# Side-chain changes at the interface of a minibinder with UPF0201 protein ENU80_02070

The surface covered by the binder combined a polar loop, the adjoining helix, a second helical segment and a nearby proline–leucine pair. It belonged to UPF0201 protein ENU80_02070 from a Candidatus Bathyarchaeota archaeon, and the binder was a helical miniprotein of 77 residues. All structures and outcomes described here were computed predictions, and none was measured in a laboratory.

Target sequence: MNEVTVYVEASVYPTEDEEKVRHALKNIFPEIEFFKVEDNPLKLKGEGKSLKVLENFKSLLEKEKIRDAAKAMLISSIQNKELIFYLNKQVAFSNHISFCQPEAESPLGPISIKVLCENPKDLINWLIS

Starting binder sequence: GQEELEAQLSEQEREDVREFRRLVEEHGGFRPPKEGRRAIYLLTALFDDEQKEKVTAVMVAEYGVSAEEVEDLFEPQ

Backbone model:
Amino acid sequence: MNEVTVYVEASVYPTEDEEKVRHALKNIFPEIEFFKVEDNPLKLKGEGKSLKVLENFKSLLEKEKIRDAAKAMLISSIQNKELIFYLNKQVAFSNHISFCQPEAESPLGPISIKVLCENPKDLINWLIS
Amino acid sequence: GQEELEAQLSEQEREDVREFRRLVEEHGGFRPPKEGRRAIYLLTALFDDEQKEKVTAVMVAEYGVSAEEVEDLFEPQ
Repeated sequence: MNEVTVYVEASVYPTEDEEKVRHALKNIFPEIEFFKVEDNPLKLKGEGKSLKVLENFKSLLEKEKIRDAAKAMLISSIQNKELIFYLNKQVAFSNHISFCQPEAESPLGPISIKVLCENPKDLINWLIS
Repeated sequence: GQEELEAQLSEQEREDVREFRRLVEEHGGFRPPKEGRRAIYLLTALFDDEQKEKVTAVMVAEYGVSAEEVEDLFEPQ
């Protein structure tokens, strides 16, 4: 499996604690560093390279016993050499995984993940293995 | 009162209060069953301290409950 690039971001709304949002991100992606980007709303963004930054996420998929549902969701999220999916930000703060739609489940926005990879199906098979 | 407090809130602050109110009423008040308590915790988990104070003040003024009853709902169970 070739090199992957992982982009992760989440909004920090005016009523939210930035350090709690960072904690939610670090619960899922501890190997990625997140930095503040001035935007409307403000955002925390991070980038990582290599499968290493996805290892904790893979472990959580196993721990939560959701690998079959995750496979279906992730396969439907393939766009060419990109894998784009979303996680519930509040659930991530509790150190759990819940896939969501970009707009459907949280008024305060999701965690947004984009993975650039040569073969998305191979990456997905690795994530759920 | 409650009306004055809500008038001072931003749009996002009011939306958060509205959703908190909806969950409290849906689950029977400030001593909800497990599912209601989890839903309220998940809504409020990322709130900063200022927003928690504003939500608490509105709930106390609106329902006559103690601040402690509201604040207990911010904690995980």

Each mutant was made from, and compared with, the best design at that point, called the template. Changes came in groups, so explanations involving any one of them are inferences.

## The polar loop and its neighbouring lysine

D16Q+L42V+K52Y weakened predicted binding. Binder Gln16 kept the hydrogen bond to target Thr15, and Tyr52 replaced a like-charge pairing with a hydrogen bond to target Lys20. However, binder Val42 met target Gln90 through a backbone hydrogen bond instead of leucine's packing, and binder Glu13 left target Thr15. The lost packing may have outweighed the polar gains.

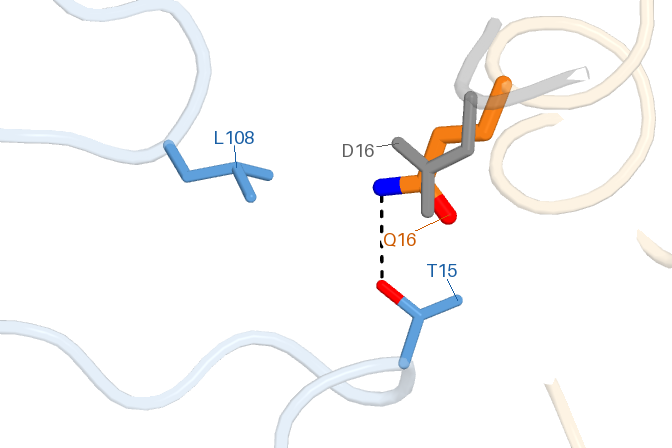
D16Q is shown with the old side chain in gray, the new one in orange, and target Thr15 and Leu108 in blue. In every panel, a dashed line is a polar contact in that particular model; the discussion ignores those that don't recur across predictions.

Predicted binding was much weaker for D16E+Y41W+F47L+Q51I. Binder residues 16 and 51 still contacted target Thr15, and Leu47 lay against that threonine where phenylalanine had reached target Leu108. Binder Trp41, like the tyrosine, only grazed the target, and Glu13 lost its Thr15 contact. These modest shifts did not explain so large a decline.

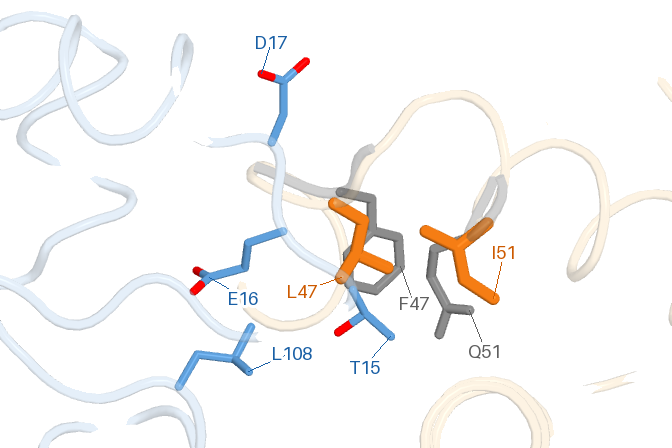
F47L and Q51I are shown with target Thr15, Glu16, Asp17 and Leu108.

The Q12I+L42S+D48I mutant was predicted to bind far more weakly, and could not be placed reliably. In the template, binder Gln12 had rested against target Tyr13 and Thr15, Leu42 against target Gln90, and Asp48 along the polar loop. Shrinking the leucine while setting a hydrophobic side chain beside target Asp17 plausibly disturbed both regions.

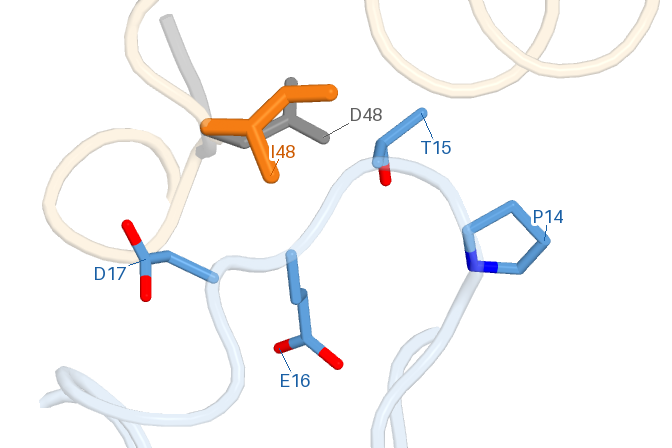
D48I is shown beside target Pro14, Thr15, Glu16 and Asp17.

## The pocket between the target helices

E13S+L46W+D48N also made predicted binding much weaker, leaving the binder's position uncertain. Binder Leu46 had sat among target Glu16, Lys20, Lys89, Gln90 and Phe93, with a main-chain hydrogen bond to Asp17. An aromatic ring and the aliphatic stems of polar residues can form a hydrophobic pocket, and tryptophan may have been too large for this one.

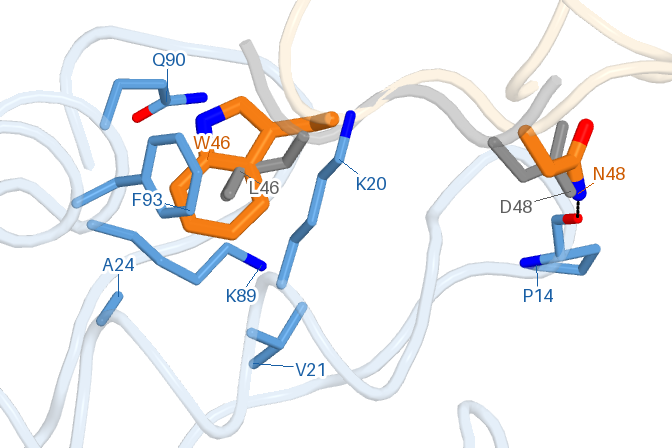
L46W and D48N are shown with target Pro14, Lys20, Val21, Lys89, Gln90 and Phe93.

With E15D+L46I+F47Q, predicted binding fell far below that of the template. Binder Ile46 retained leucine's partners, and binder residue 15 had no stable contact before or after. Gln47 kept the backbone hydrogen bond to target Lys20 but lost target Leu108. That loss, or a poorer fit of the β-branched isoleucine, could have been responsible.

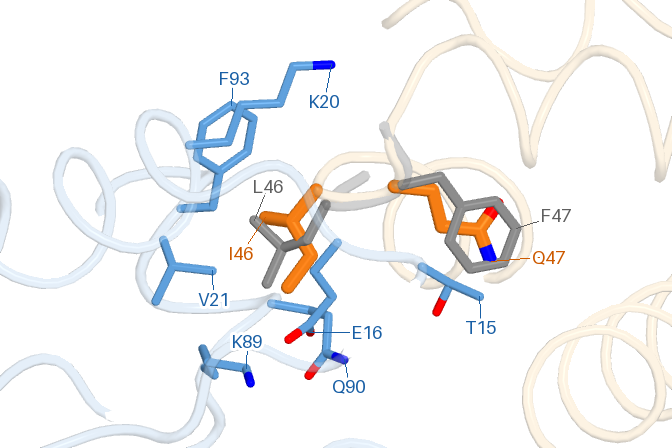
L46I and F47Q are shown with target Thr15, Glu16, Lys20, Gln90 and Phe93.

Much weaker predicted binding followed Q12K+E13M+L42M+L46Y, for which no dependable complex emerged. The changes replaced two binder residues touching target Thr15 and both leucines touching target Gln90. Tyrosine's rigid ring and hydroxyl may have suited the pocket poorly.

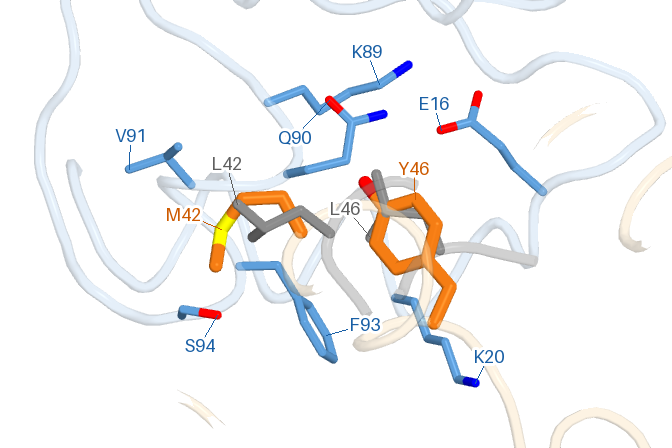
L46Y and L42M are shown with target Lys20, Lys89, Gln90, Val91 and Phe93.

D16Y+Y41H+L46M greatly weakened predicted binding and left the binding mode unresolved. Binder Asp16 had hydrogen-bonded to target Thr15, whereas Tyr41 had only brushed target Phe93 and Ser94. Methionine is close to leucine in size, so any harm at binder position 46 probably came from shape or flexibility.

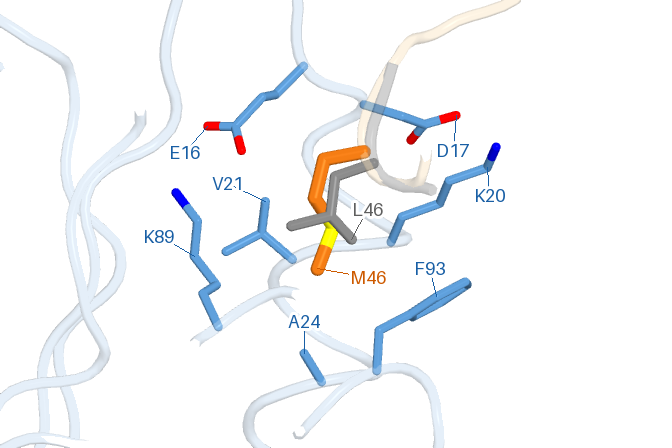
L46M is shown with the mutant laid onto the template's pose, among target Glu16, Asp17, Lys20, Val21, Lys89 and Phe93.

## The loop backbone and the pocket rim

Y41W+F47L+D48N strengthened predicted binding, and this mutant became the template. Binder Asn48 kept aspartate's main-chain bond to target Thr15 and added hydrogen bonds to the backbone of target Pro14 and Thr15. Unlike a carboxylate, an amide can donate such bonds, and it brings no negative charge near target Glu16 and Asp17. Binder Trp41 settled against target Ser94, while Leu47 met target Thr15 instead of Leu108.

Y41W and F47L had appeared in one much weaker mutant, and D48N in another. Their companion changes may have masked a benefit, although no comparison isolated any of the three.

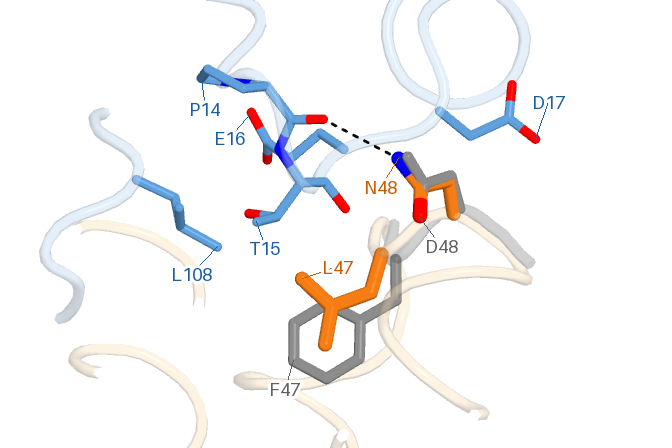
D48N and F47L are shown with target Pro14, Thr15, Glu16, Asp17 and Leu108.

Predicted binding was stronger again with D16L+A45N+Q51F+V65P, and all four changes were carried forward. Binder Leu16 gave up a hydrogen bond but bridged target Thr15 and Leu108, probably covering their nonpolar surfaces. Where binder Ala45 had scarcely reached the target, asparagine lay against target Gln90 and Phe93 and hydrogen-bonded to the Gln90 backbone.

Binder Phe51 kept the contact with target Thr15, and position 65 stayed outside the interface. Elsewhere, binder Gln12 exchanged its Thr15 contact for a hydrogen bond to the backbone of target Pro107, Glu15 met the same proline, and Trp41 reached target Phe93.

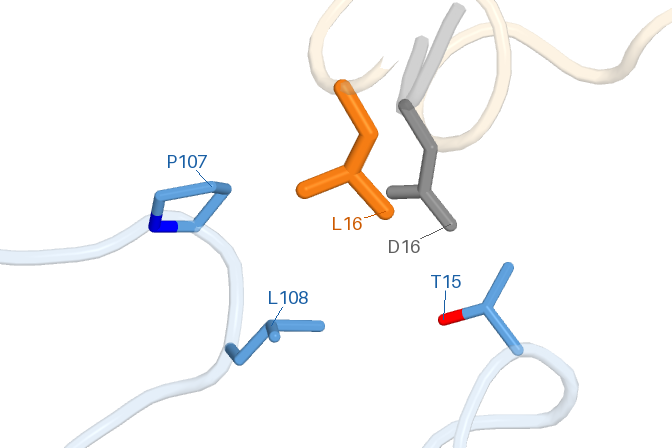
D16L is shown with target Thr15, Pro107 and Leu108.

Against this template, A7E+Q12V+W41F+N48D gave much weaker predicted binding. Restoring binder Asp48 removed the side-chain hydrogen bonds to the backbone of target Pro14, Thr15 and Glu16, consistent with a need for a donor there. Binder Val12 also lost the bond to target Pro107, and Phe41 only skimmed target Ser94. Binder position 7 made no lasting contact in either form.

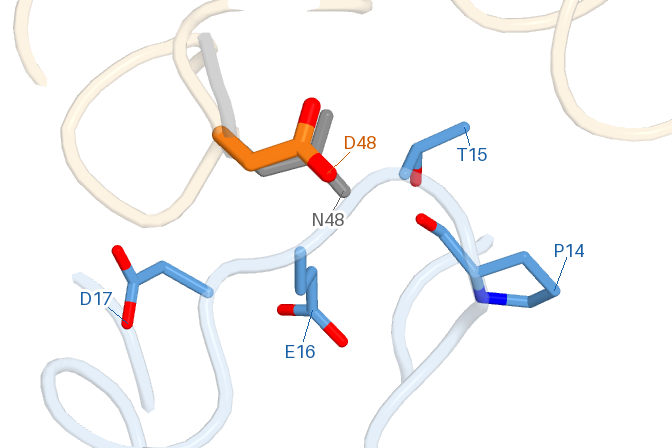
N48D is shown beside target Pro14, Thr15, Glu16 and Asp17.

The E13L+L16A+L46D+F51Y mutant had far weaker predicted binding and no reliable placement. Binder Leu46, which by then also touched target Val21, gave way to a short, charged side chain that is costly to bury. The nearby target lysines apparently did not compensate, and binder Ala16 was probably too small to span target Thr15 and Leu108.

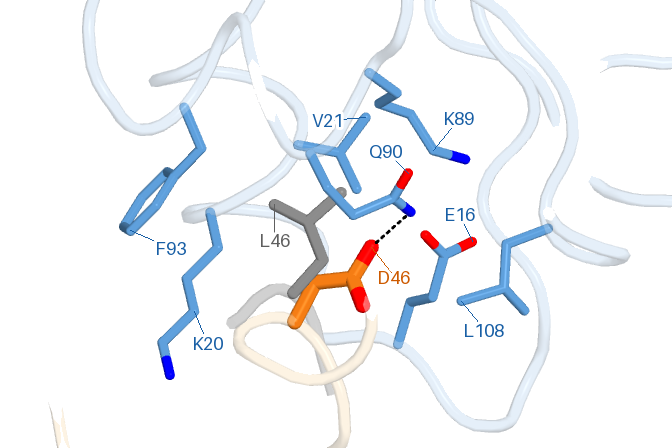
L46D is shown among target Glu16, Lys20, Val21, Lys89, Gln90 and Phe93.

N45L+L47F+N48S sharply weakened predicted binding. Binder Leu45 still covered target Gln90 and Phe93 and made a backbone hydrogen bond to Lys20, but lost the bond to Gln90. Binder Ser48 retained only the main-chain bond among asparagine's hydrogen bonds, and Phe47 made glancing contacts. Binder Trp41 and Leu46 lost packing too, suggesting that the amides had helped to seat their neighbours.

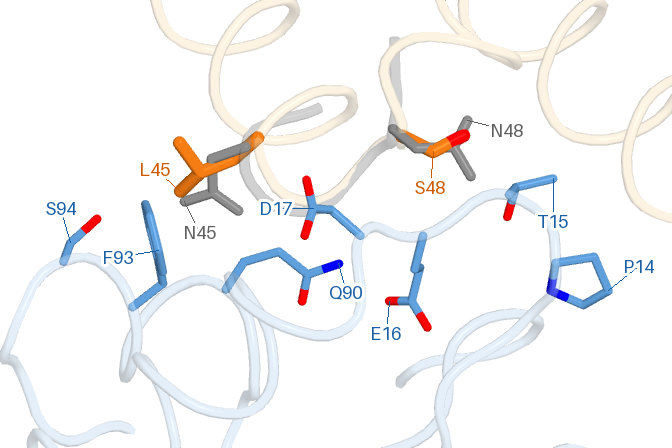
N48S and N45L are shown with target Pro14, Thr15, Glu16, Asp17, Gln90 and Phe93.

## The proline–leucine patch and the helical face

For L16Y+L42K+K52Y, predicted binding was much weaker. Binder Tyr16 held neither target Thr15 nor Leu108, and Lys42 hardly met target Gln90 and Val91, which leucine had covered. Binder Trp41 also left target Phe93, and Asn48 lost a bond to target Thr15. Removing the like charge near target Lys20 evidently did not offset these losses.

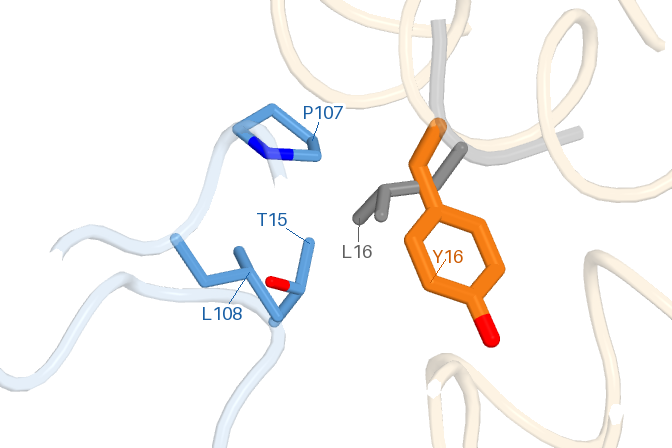
L16Y is shown with target Thr15, Pro107 and Leu108.

A large drop in predicted binding accompanied L16K+L42F+L46V+L47I. The shorter binder Val46 kept its main-chain bond but no longer reached target Val21, Lys89 or Gln90, suggesting an underfilled pocket. Binder Phe42 and Ile47 made only marginal contact. Binder Lys16 retained target Leu108 but not Thr15, and binder Glu15 separated from target Pro107.

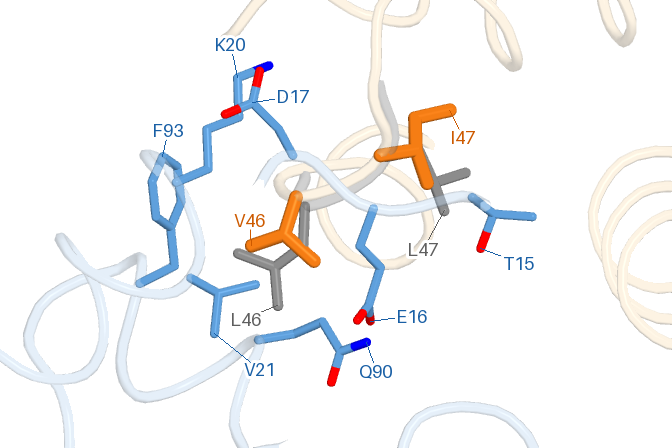
L46V and L47I are shown with target Thr15, Asp17, Lys20, Val21, Gln90 and Phe93.

E13H+E15R+R38H+L46F was predicted to bind much more weakly, with no well-defined complex. Binder Glu13 and Glu15 had touched target Thr15 and Pro107, respectively, while Arg38 had been peripheral. As with tryptophan and tyrosine, an aromatic ring at binder position 46 may not have fitted.

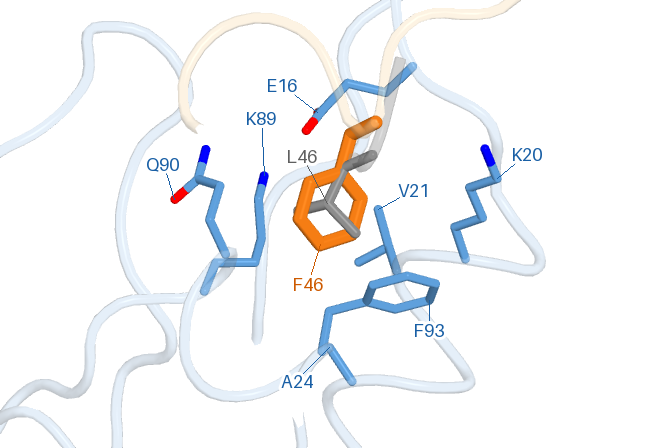
L46F is shown among target Lys20, Val21, Ala24, Lys89, Gln90 and Phe93.

E15R+N45T+F51M left predicted binding weaker than the template's. Binder Thr45 stayed against target Gln90 and Phe93 and made a backbone hydrogen bond to Lys20, but lost the bond to Gln90, perhaps for lack of reach. Binder Met51 kept target Thr15, whereas Arg15 scarcely met target Pro107. Binder Glu13, Trp41 and Leu46 lost target Thr15, Phe93 and Val21, respectively.

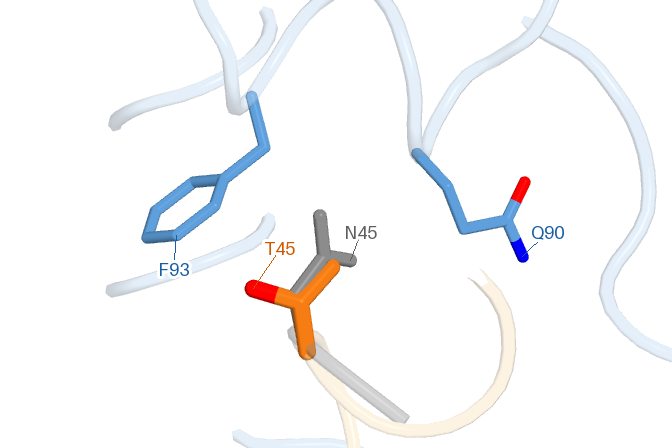
N45T is shown with target Gln90 and Phe93.

## The interface as a whole

The best design carried D16L+Y41W+A45N+F47L+D48N+Q51F+V65P. Its predicted binding was far stronger than that of the starting binder, and its interface was modelled with confidence.

Final binder sequence: GQEELEAQLSEQERELVREFRRLVEEHGGFRPPKEGRRAIWLLTNLLNDEFKEKVTAVMVAEYGPSAEEVEDLFEPQ

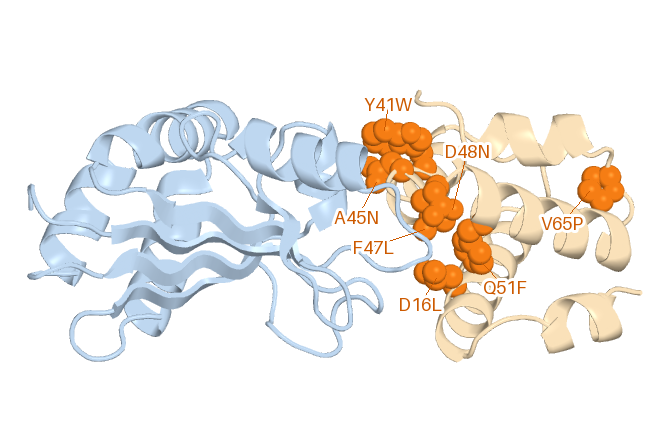
The final complex is shown with the target in pale blue, the binder in pale orange, and side chains that differ from the start as orange spheres.

The predictions favored a leucine at binder position 46, seated among target Lys20, Val21, Lys89, Gln90 and Phe93. Around it they favored asparagines that could bond to the target backbone, with binder Asn45 at Gln90 and binder Asn48 along Pro14 to Glu16. Hydrophobic side chains completed the preferred interface: binder Leu16, Leu47 and Phe51 around target Thr15, Leu42 against target Gln90 and Val91, and Trp41 against target Phe93 and Ser94. Binder Gln12 and Glu15 extended it to target Pro107.

The clearest change to avoid was replacement of binder Leu46, since every mutant with an aromatic, β-branched, acidic or methionine side chain there had much weaker predicted binding. The predictions also disfavored mutants that replaced Leu42 or either asparagine, and neither mutant that relieved the like-charge pairing at binder Lys52 gained overall. Because no change was tested alone, these preferences rested on patterns across mutants.